Designing a minibinder against bacterial ATP synthase subunit delta

An arginine stood at the edge of the binding site on bacterial ATP synthase subunit delta, offering a positive charge beside a largely helical patch rich in leucine and valine.

Target sequence: MSAAVARRYAVALADVVFSRNEAREVQEELLAWQRMIEEHALLLEVFRNPTVRREQKRKVLESLIARTRVRQTTANFLRVLLQNHRLAQLEEINRYFAAELDARKGVISAQVTTARPLDDETRERLRERLKAVTGREVRLQFTIDPNLIGGIVTRIGSTVYDGSVRGQLQTIRERLMGEGLS

Starting 72-residue minibinder: NEEARAAAKQSLDVLLVFAEILPPNWGGAVYQKLMELIPTMSPELQEEFRDEIEEIARIAKEKMAEYAKMLQ

The predicted pose of the binder on its target:
């Protein structure tokens, strides 16, 4: 599925959940559904397999909606995804949905990759410094890559910063003063 | 412990839905997944969900037998 299609579903859902003040609850329910699909490979196979009749796919979906007790907004979204053959792409849609919710709240997302886990004090210092540099609330997402030789890789939007924490903060500060952050 | 119980319940719910709704040729896959799930559960969880486990197994075996007859 193209990224443009997944983004369109995510934006449409964001419009609905903000108008109804349901953003947090719907996001949590869709993430739980994503995990259920990921943990039960047969579920994805059922929804992708053309030998399973559409009526049977719908009955499976409705039974699981009932058992997971999601709110109506979530249930309706899942039904639309099944109808348009997009249920298998829920993970990608959830990624765009999270980014859209952050954008509307004025939160920026920073992906930080390190060779070893950072302690809580260092994580908080990094978050505070990024907040100071960007002027916006920051959500940090940490990933461990044992093959990373020294340093830290930080991604904000499409820009990647590589090097020491001190050097990365300095580089980000210089970019904000020269170009503005989009 | 509470996380393990919730995970087991969700897995059993999914398998029960499959057993009840999917055509007979899926019975074997459902049964196999049930047999893989049971040893991951503590003895206490197996006893708590004994009725669900037995019902899923019964339906899946019934579907397997039905599918075998369809192939004759």
């Amino acid at each position: 599925m193209s990224a443009a299609v997944a983004r369109r579903y995510a934006v449409a859902l964001a419009d609905v959940v903000f108008s109804r003040n349901e953003a947090r609850e719907v996001q949590e329910e869709l993430l739980a559904w994503q995990r259920m699909i990921e943990e039960h490979a047969l579920l994805l196979e059922v929804f992708r397999n053309p030998t399973v009749r559409r009526e049977q796919k719908r009955k499976v979906l409705e039974s699981l909606i009932a058992r997971t007790r999601v709110r109506q907004t979530t249930a309706n979204f899942l039904r639309v995804l099944l109808q348009n053959h997009r249920l298998a792409q829920l993970e990608e849609i959830n990624r765009y949905f999270a980014a859209e919710l952050d954008a509307r709240k004025g939160v920026i997302s920073a992906q930080v990759t390190t060779a070893r886990p950072l302690d809580d004090e260092t994580r908080e210092r990094l978050r505070e410094r990024l907040k100071a540099v960007t002027g916006r609330e920051v959500r940090l997402q940490f990933t461990i890559d044992p093959n990373l030789i020294g340093g830290i890789v930080t991604r904000i939007g499409s820009t990647v910063y590589d090097g020491s924490v001190r050097g990365q903060l300095q580089t980000i500060r210089e970019r904000l003063m020269g170009e503005g952050l989009s | 412990n509470e996380e393990a119980r919730a995970a087991a319940k969700q897995s059993l719910d999914v398998l029960l839905v499959f057993a009840e709704i999917l055509p007979p040729n899926w019975g074997g896959a459902v049964y196999q997944k049930l047999m893989e799930l049971i040893p991951t559960m503590s003895p206490e969880l197996q006893e708590e969900f004994r009725d669900e486990i037995e019902e899923i197994a019964r339906i899946a075996k019934e579907k397997m037998a039905e599918y075998a007859k369809m192939l004759q």

All structures were computed, and each change was judged by how a prediction model scored the interface, with nothing measured.

At the start, the binder's first helix laid Val14, Val17, Phe18 and Ile21 across the patch, while its Asp13 formed a salt bridge with target Arg67. The following loop and second helix added contacts around target Leu42, Val46 and Gln56. Each step altered the best design so far, called the incumbent.

Step 1 made E20F and E62R. Binder Glu20 had grazed target Arg67, and Glu62 had no lasting contact. The result was a predicted gain and became the incumbent. Neither new side chain settled on the target, although binder Ile21 now reached target Gln56 and binder Trp26 reached target Asn49, so the benefit may have been indirect.

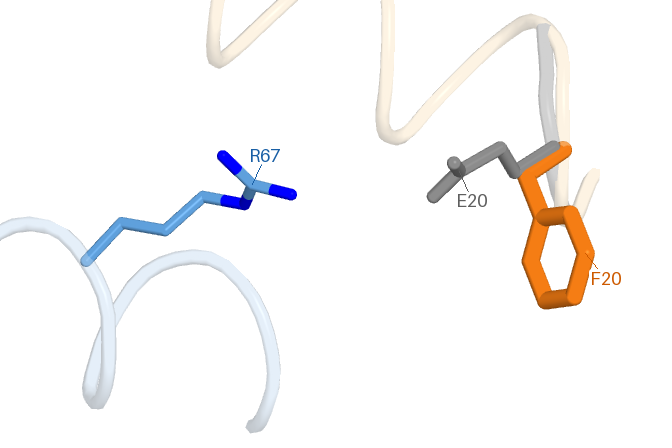
E20F is shown near target Arg67, with the old side chain gray, the new one orange and the target's residues blue. In every panel, a dashed line is a polar contact in that particular model; the discussion ignores those that don't recur across predictions.

Step 2 combined I21A, P23F, A29Q and K33I. Binder Ile21 had lain against target Gln56, Lys59 and Val60, Pro23 against target Gln56, and Ala29 and Lys33 against target Leu42. The variant was far inferior by the score and was dropped. It could not be placed reliably on the target, perhaps because several contacts were disturbed at once.

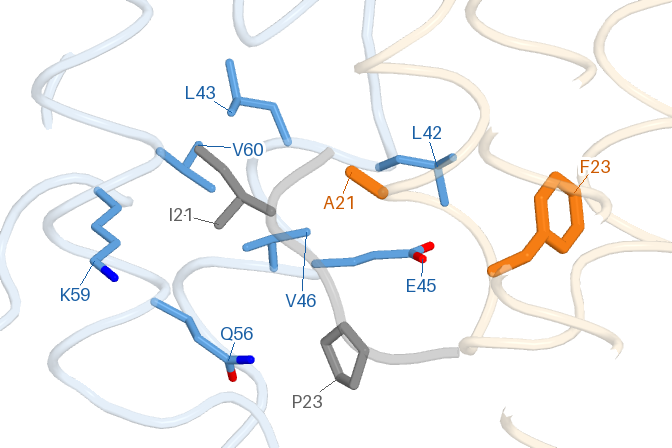
I21A and P23F are overlaid on the earlier pose, near target Gln56, Lys59 and Val60.

Step 3 introduced Q10S, L16A, I21R and P23E. Binder Gln10 had touched target Met36, Leu16 had brushed target Arg67, and Ile21 and Pro23 had shared target Gln56. This was a poorer predicted binder, and the incumbent stayed. Binder Arg21 and Glu23 hydrogen-bonded to target Ser63 and Gln56, respectively, but Ser10 hardly reached the target. The new polar bonds apparently did not make up for what was lost.

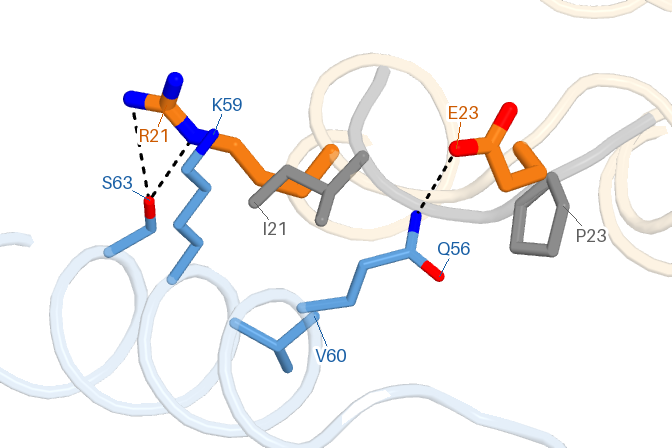
I21R and P23E appear with target Gln56, Lys59, Val60 and Ser63.

Step 4 paired S11L with F18Q. Binder Ser11 had skimmed target His40, while Phe18 had rested on target Leu42, Leu43, Val46 and Val60. A large predicted loss ruled the pair out, and no dependable binding arrangement emerged. Burying a polar amide among hydrophobic residues was a plausible cost, though S11L may have contributed.

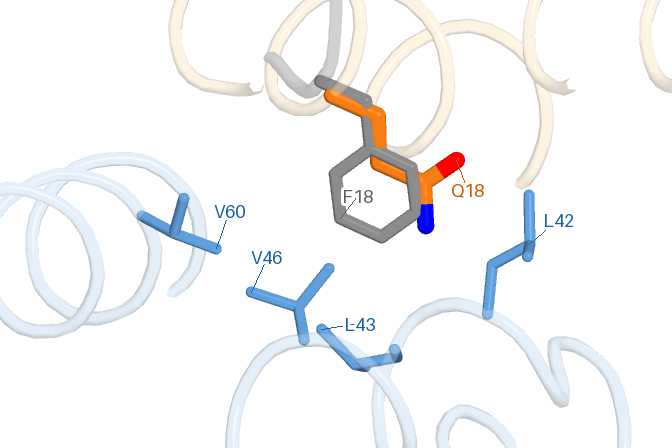
F18Q is overlaid on the earlier pose, among target Leu42, Leu43, Val46 and Val60.

Step 5 tried Q10Y and V17I. Binder Gln10 had met target Met36, and Val17 had sat among target Val60, Ser63, Leu64 and Arg67. The variant was predicted to bind much more weakly and was set aside. Its placement was uncertain, and either larger side chain might have crowded the interface.

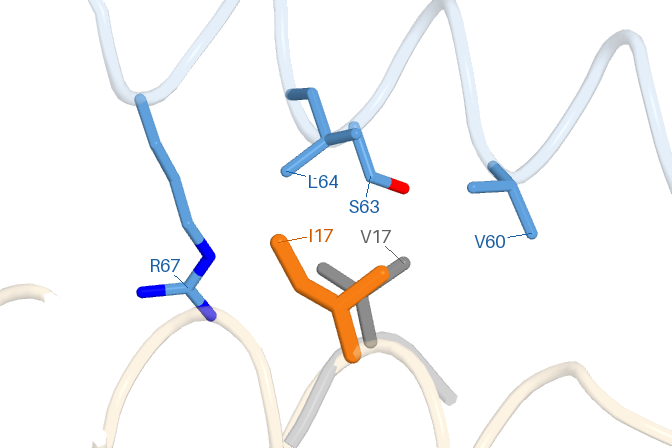
V17I is drawn with target Val60, Ser63, Leu64 and Arg67.

Step 6 made F18L alone, replacing the ring that lay on target Leu42, Leu43, Val46 and Val60. This far better predicted binder became the incumbent. Binder Leu18 kept all those contacts except target Val46, while binder Trp26 gained target Leu42 and released target Asn49. A smaller side chain that was still hydrophobic probably let the helices seat more comfortably.

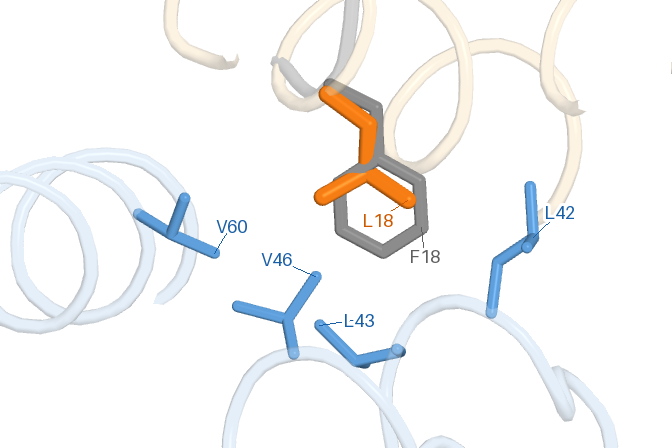
F18L is shown against target Leu42, Leu43, Val46 and Val60.

Step 7 brought together Q10M, L16M, V17A and K33P. On the target, the old residues had respectively touched Met36 and His40, grazed Arg67, filled the space beside Val60 and Leu64, and met Leu42. The set was expected to hurt badly and was discarded. Binder Met10 reached target Met36 and Thr68, but Ala17 made only glancing contact and Pro33 none that lasted. An underfilled hollow and a proline in the second helix were both likely costs.

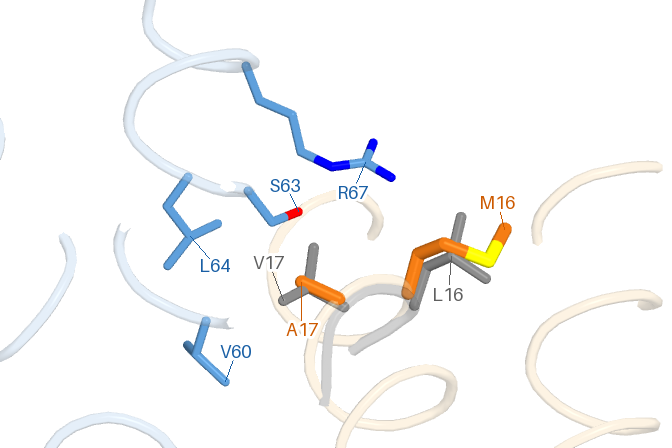
V17A and L16M appear beside target Val60, Ser63, Leu64 and Arg67.

In step 8, V14K replaced a binder valine nestled against target Met36, His40 and Leu43. The predicted loss was large, so valine stayed. No convincing complex formed in the model, presumably because a long, charged side chain suited this compact, mostly nonpolar spot poorly.

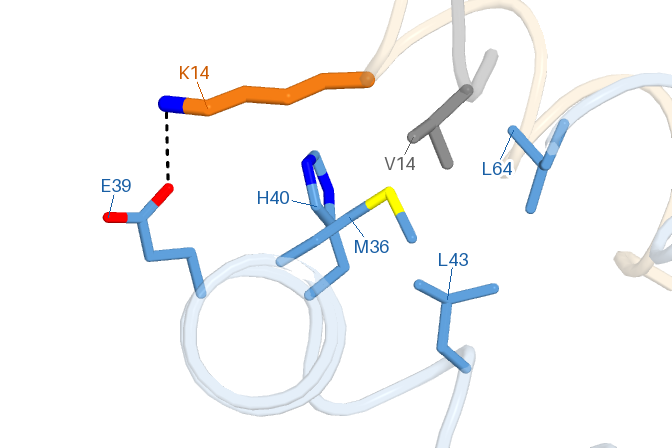
V14K is drawn with target Met36, Glu39, His40, Leu43 and Leu64.

Step 9 made S11H, V14F, V30Y and K33L. Binder Ser11 had by now hydrogen-bonded to target His40, which binder Val14 also touched. Binder Lys33 had contacted target Leu42, as had Val30, faintly. Far inferior by the score, the variant was dropped. It had no trustworthy position on the target, and three bulkier side chains suggested crowding.

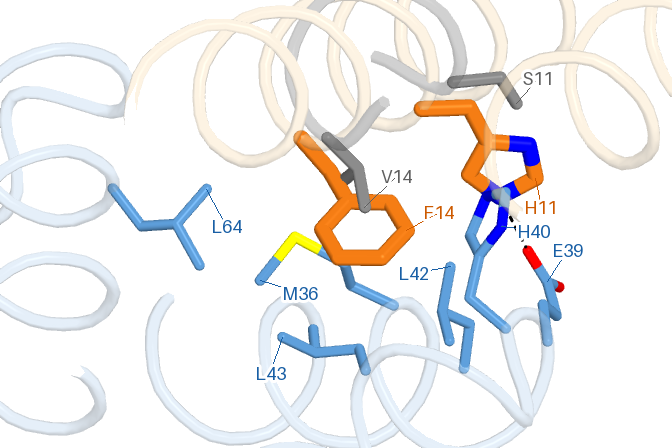
V14F and S11H are shown near target Met36, His40 and Leu43.

Step 10 introduced E3R, A7S and A8S in the first helix and E66I in the third. None of the old residues had held a contact with the target. The variant was predicted to bind more tightly and took over as incumbent. The new residues also stayed off the interface, leaving the gain unexplained by contacts.

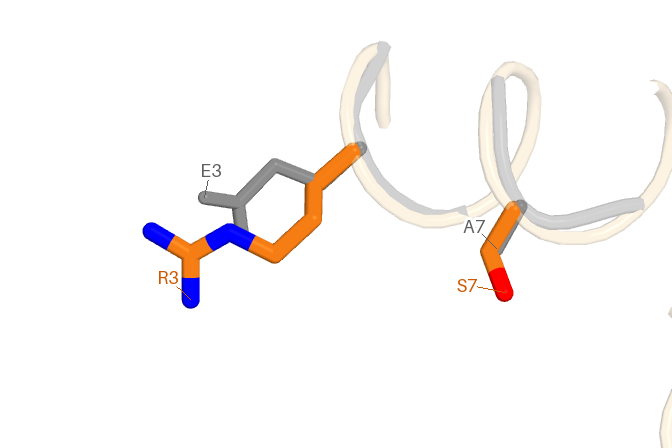
E3R and A7S are shown with no target residue near enough to draw.

Step 11 applied L18F to the binder leucine touching target Leu42, Leu43 and Val60. It gave a much poorer predicted binder, and leucine was retained. The ring again added target Val46 to those contacts. Together with step 6, this suggested that fit mattered more here than touching additional residues.

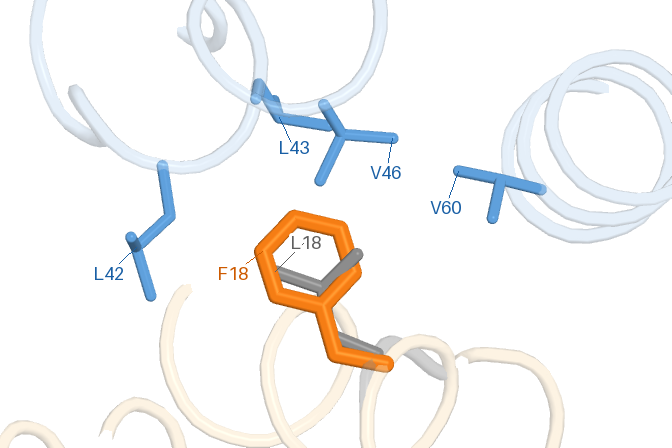
L18F appears among target Leu42, Leu43, Val46 and Val60.

Step 12 paired D13E with F20K. Binder Asp13 had held the salt bridge to target Arg67, while Phe20 had no stable contact. A large predicted loss left the incumbent in place. Binder Glu13 still lay against the arginine, but the bridge passed to binder Glu52. Aspartate's shorter reach may have suited that pairing, although the effect of F20K could not be separated.

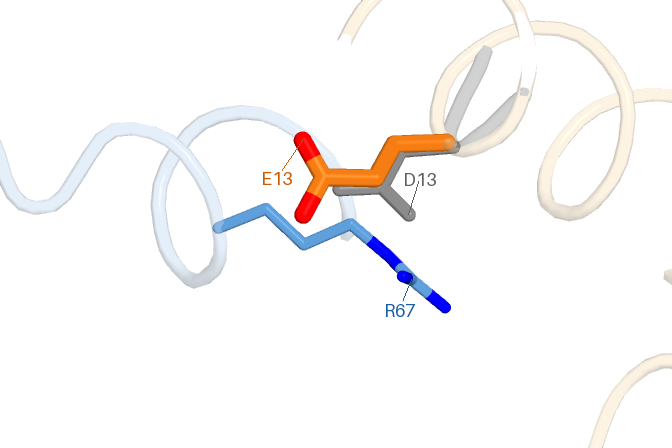
D13E is drawn beside target Arg67.

Step 13 tried L16T and L18V. Binder Leu16 had brushed target Arg67, and Leu18 had covered target Leu42, Leu43 and Val60. Predicted binding was essentially unchanged, and the incumbent stood. Binder Val18 touched target Leu42 and Val46, binder Leu22 gained target Val52, and binder Ala29 and Lys33 left target Leu42. The interface seemed able to adjust around another compact hydrophobic residue.

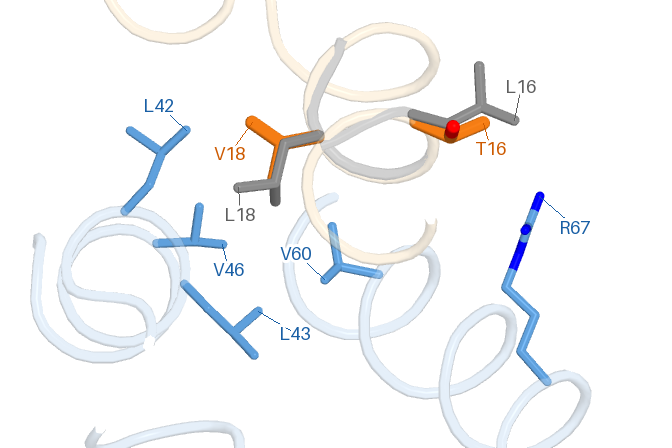
L18V and L16T are shown with target Leu42, Leu43, Val46, Val60 and Arg67.

Step 14 combined D13E, I21V, L22M and P23N. Binder Asp13 had paired with target Arg67, Ile21 and Pro23 had met target Gln56, and the loop's Leu22 had touched target Val46. The changes were expected to hurt considerably and were not kept. Binder Val21 added a backbone hydrogen bond to target Gln56 and binder Met22 reached further, but Asn23 lost contact. The salt bridge again moved to binder Glu52, casting suspicion on D13E without isolating it.

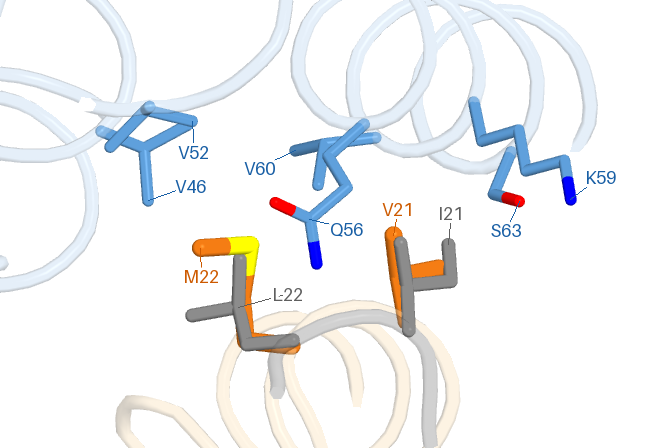
I21V and L22M appear near target Val46, Val52, Gln56, Lys59 and Val60.

Step 15 made I21E, where isoleucine had contacted target Gln56, Lys59 and Val60. The two designs were about level by the score, so isoleucine remained. Binder Glu21 still lay on target Lys59 and Val60, and binder Leu22 also reached that valine. The neighboring target lysine may have made a negative charge tolerable.

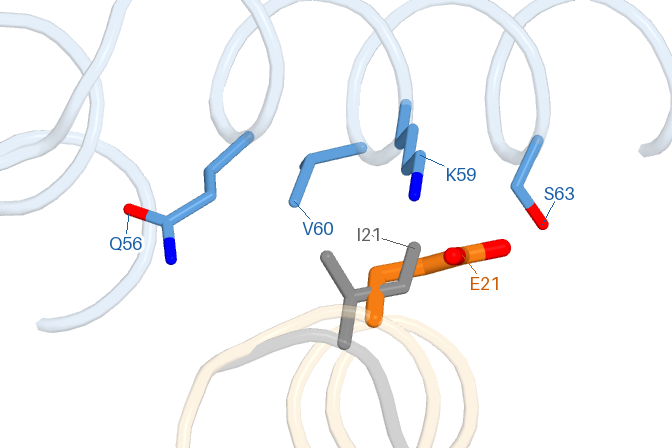
I21E is drawn with target Gln56, Lys59, Val60 and Ser63.

Step 16 introduced Q10K and L22D. Binder Gln10 had rested on target Met36 and His40, and Leu22 on target Val46. Predicted to bind far more weakly, the variant was discarded. The model could not settle its position, possibly because both changes put charges against largely nonpolar surface.

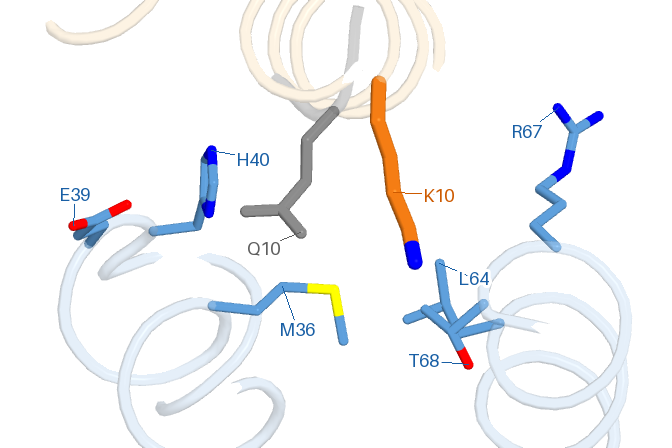
Q10K is overlaid on the earlier pose, near target Met36, Glu39, His40 and Arg67.

The best design was the incumbent from step 10, a far better predicted binder than the start, with a confidently modelled interface. It carried E3R, A7S, A8S, F18L, E20F, E62R and E66I.

Final sequence: NERARASSKQSLDVLLVLAFILPPNWGGAVYQKLMELIPTMSPELQEEFRDEIEEIARIAKRKMAIYAKMLQ

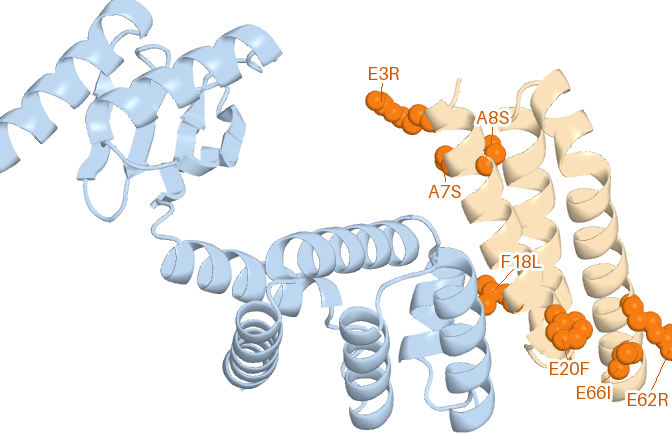
The final complex shows the target in pale blue and the binder in pale orange, with side chains that differ from the start as orange spheres.

The predictions favored a binder helix with compact hydrophobic side chains: Val14 against target Met36, His40 and Leu43, Val17 against target Val60 and Leu64, and Leu18 against target Leu42, Leu43 and Val60. The clearest preference was for leucine over phenylalanine at position 18, where valine also appeared acceptable. Around this core, the favored design paired binder Asp13 with target Arg67 and set binder Gln10 and Ser11 beside target His40. Its Leu22, Pro23, Trp26, Ala29 and Lys33 covered the remaining surface, though none was tested alone, and its position 21 accepted either isoleucine or glutamate.

The predictions argued against lysine at binder position 14. Less directly, through combined changes, they also disfavored a ring at 14, resizing Val17, polar residues at 18 or 22, lengthening Asp13 and proline in the second helix. Extra contacts alone were a poor guide to predicted binding.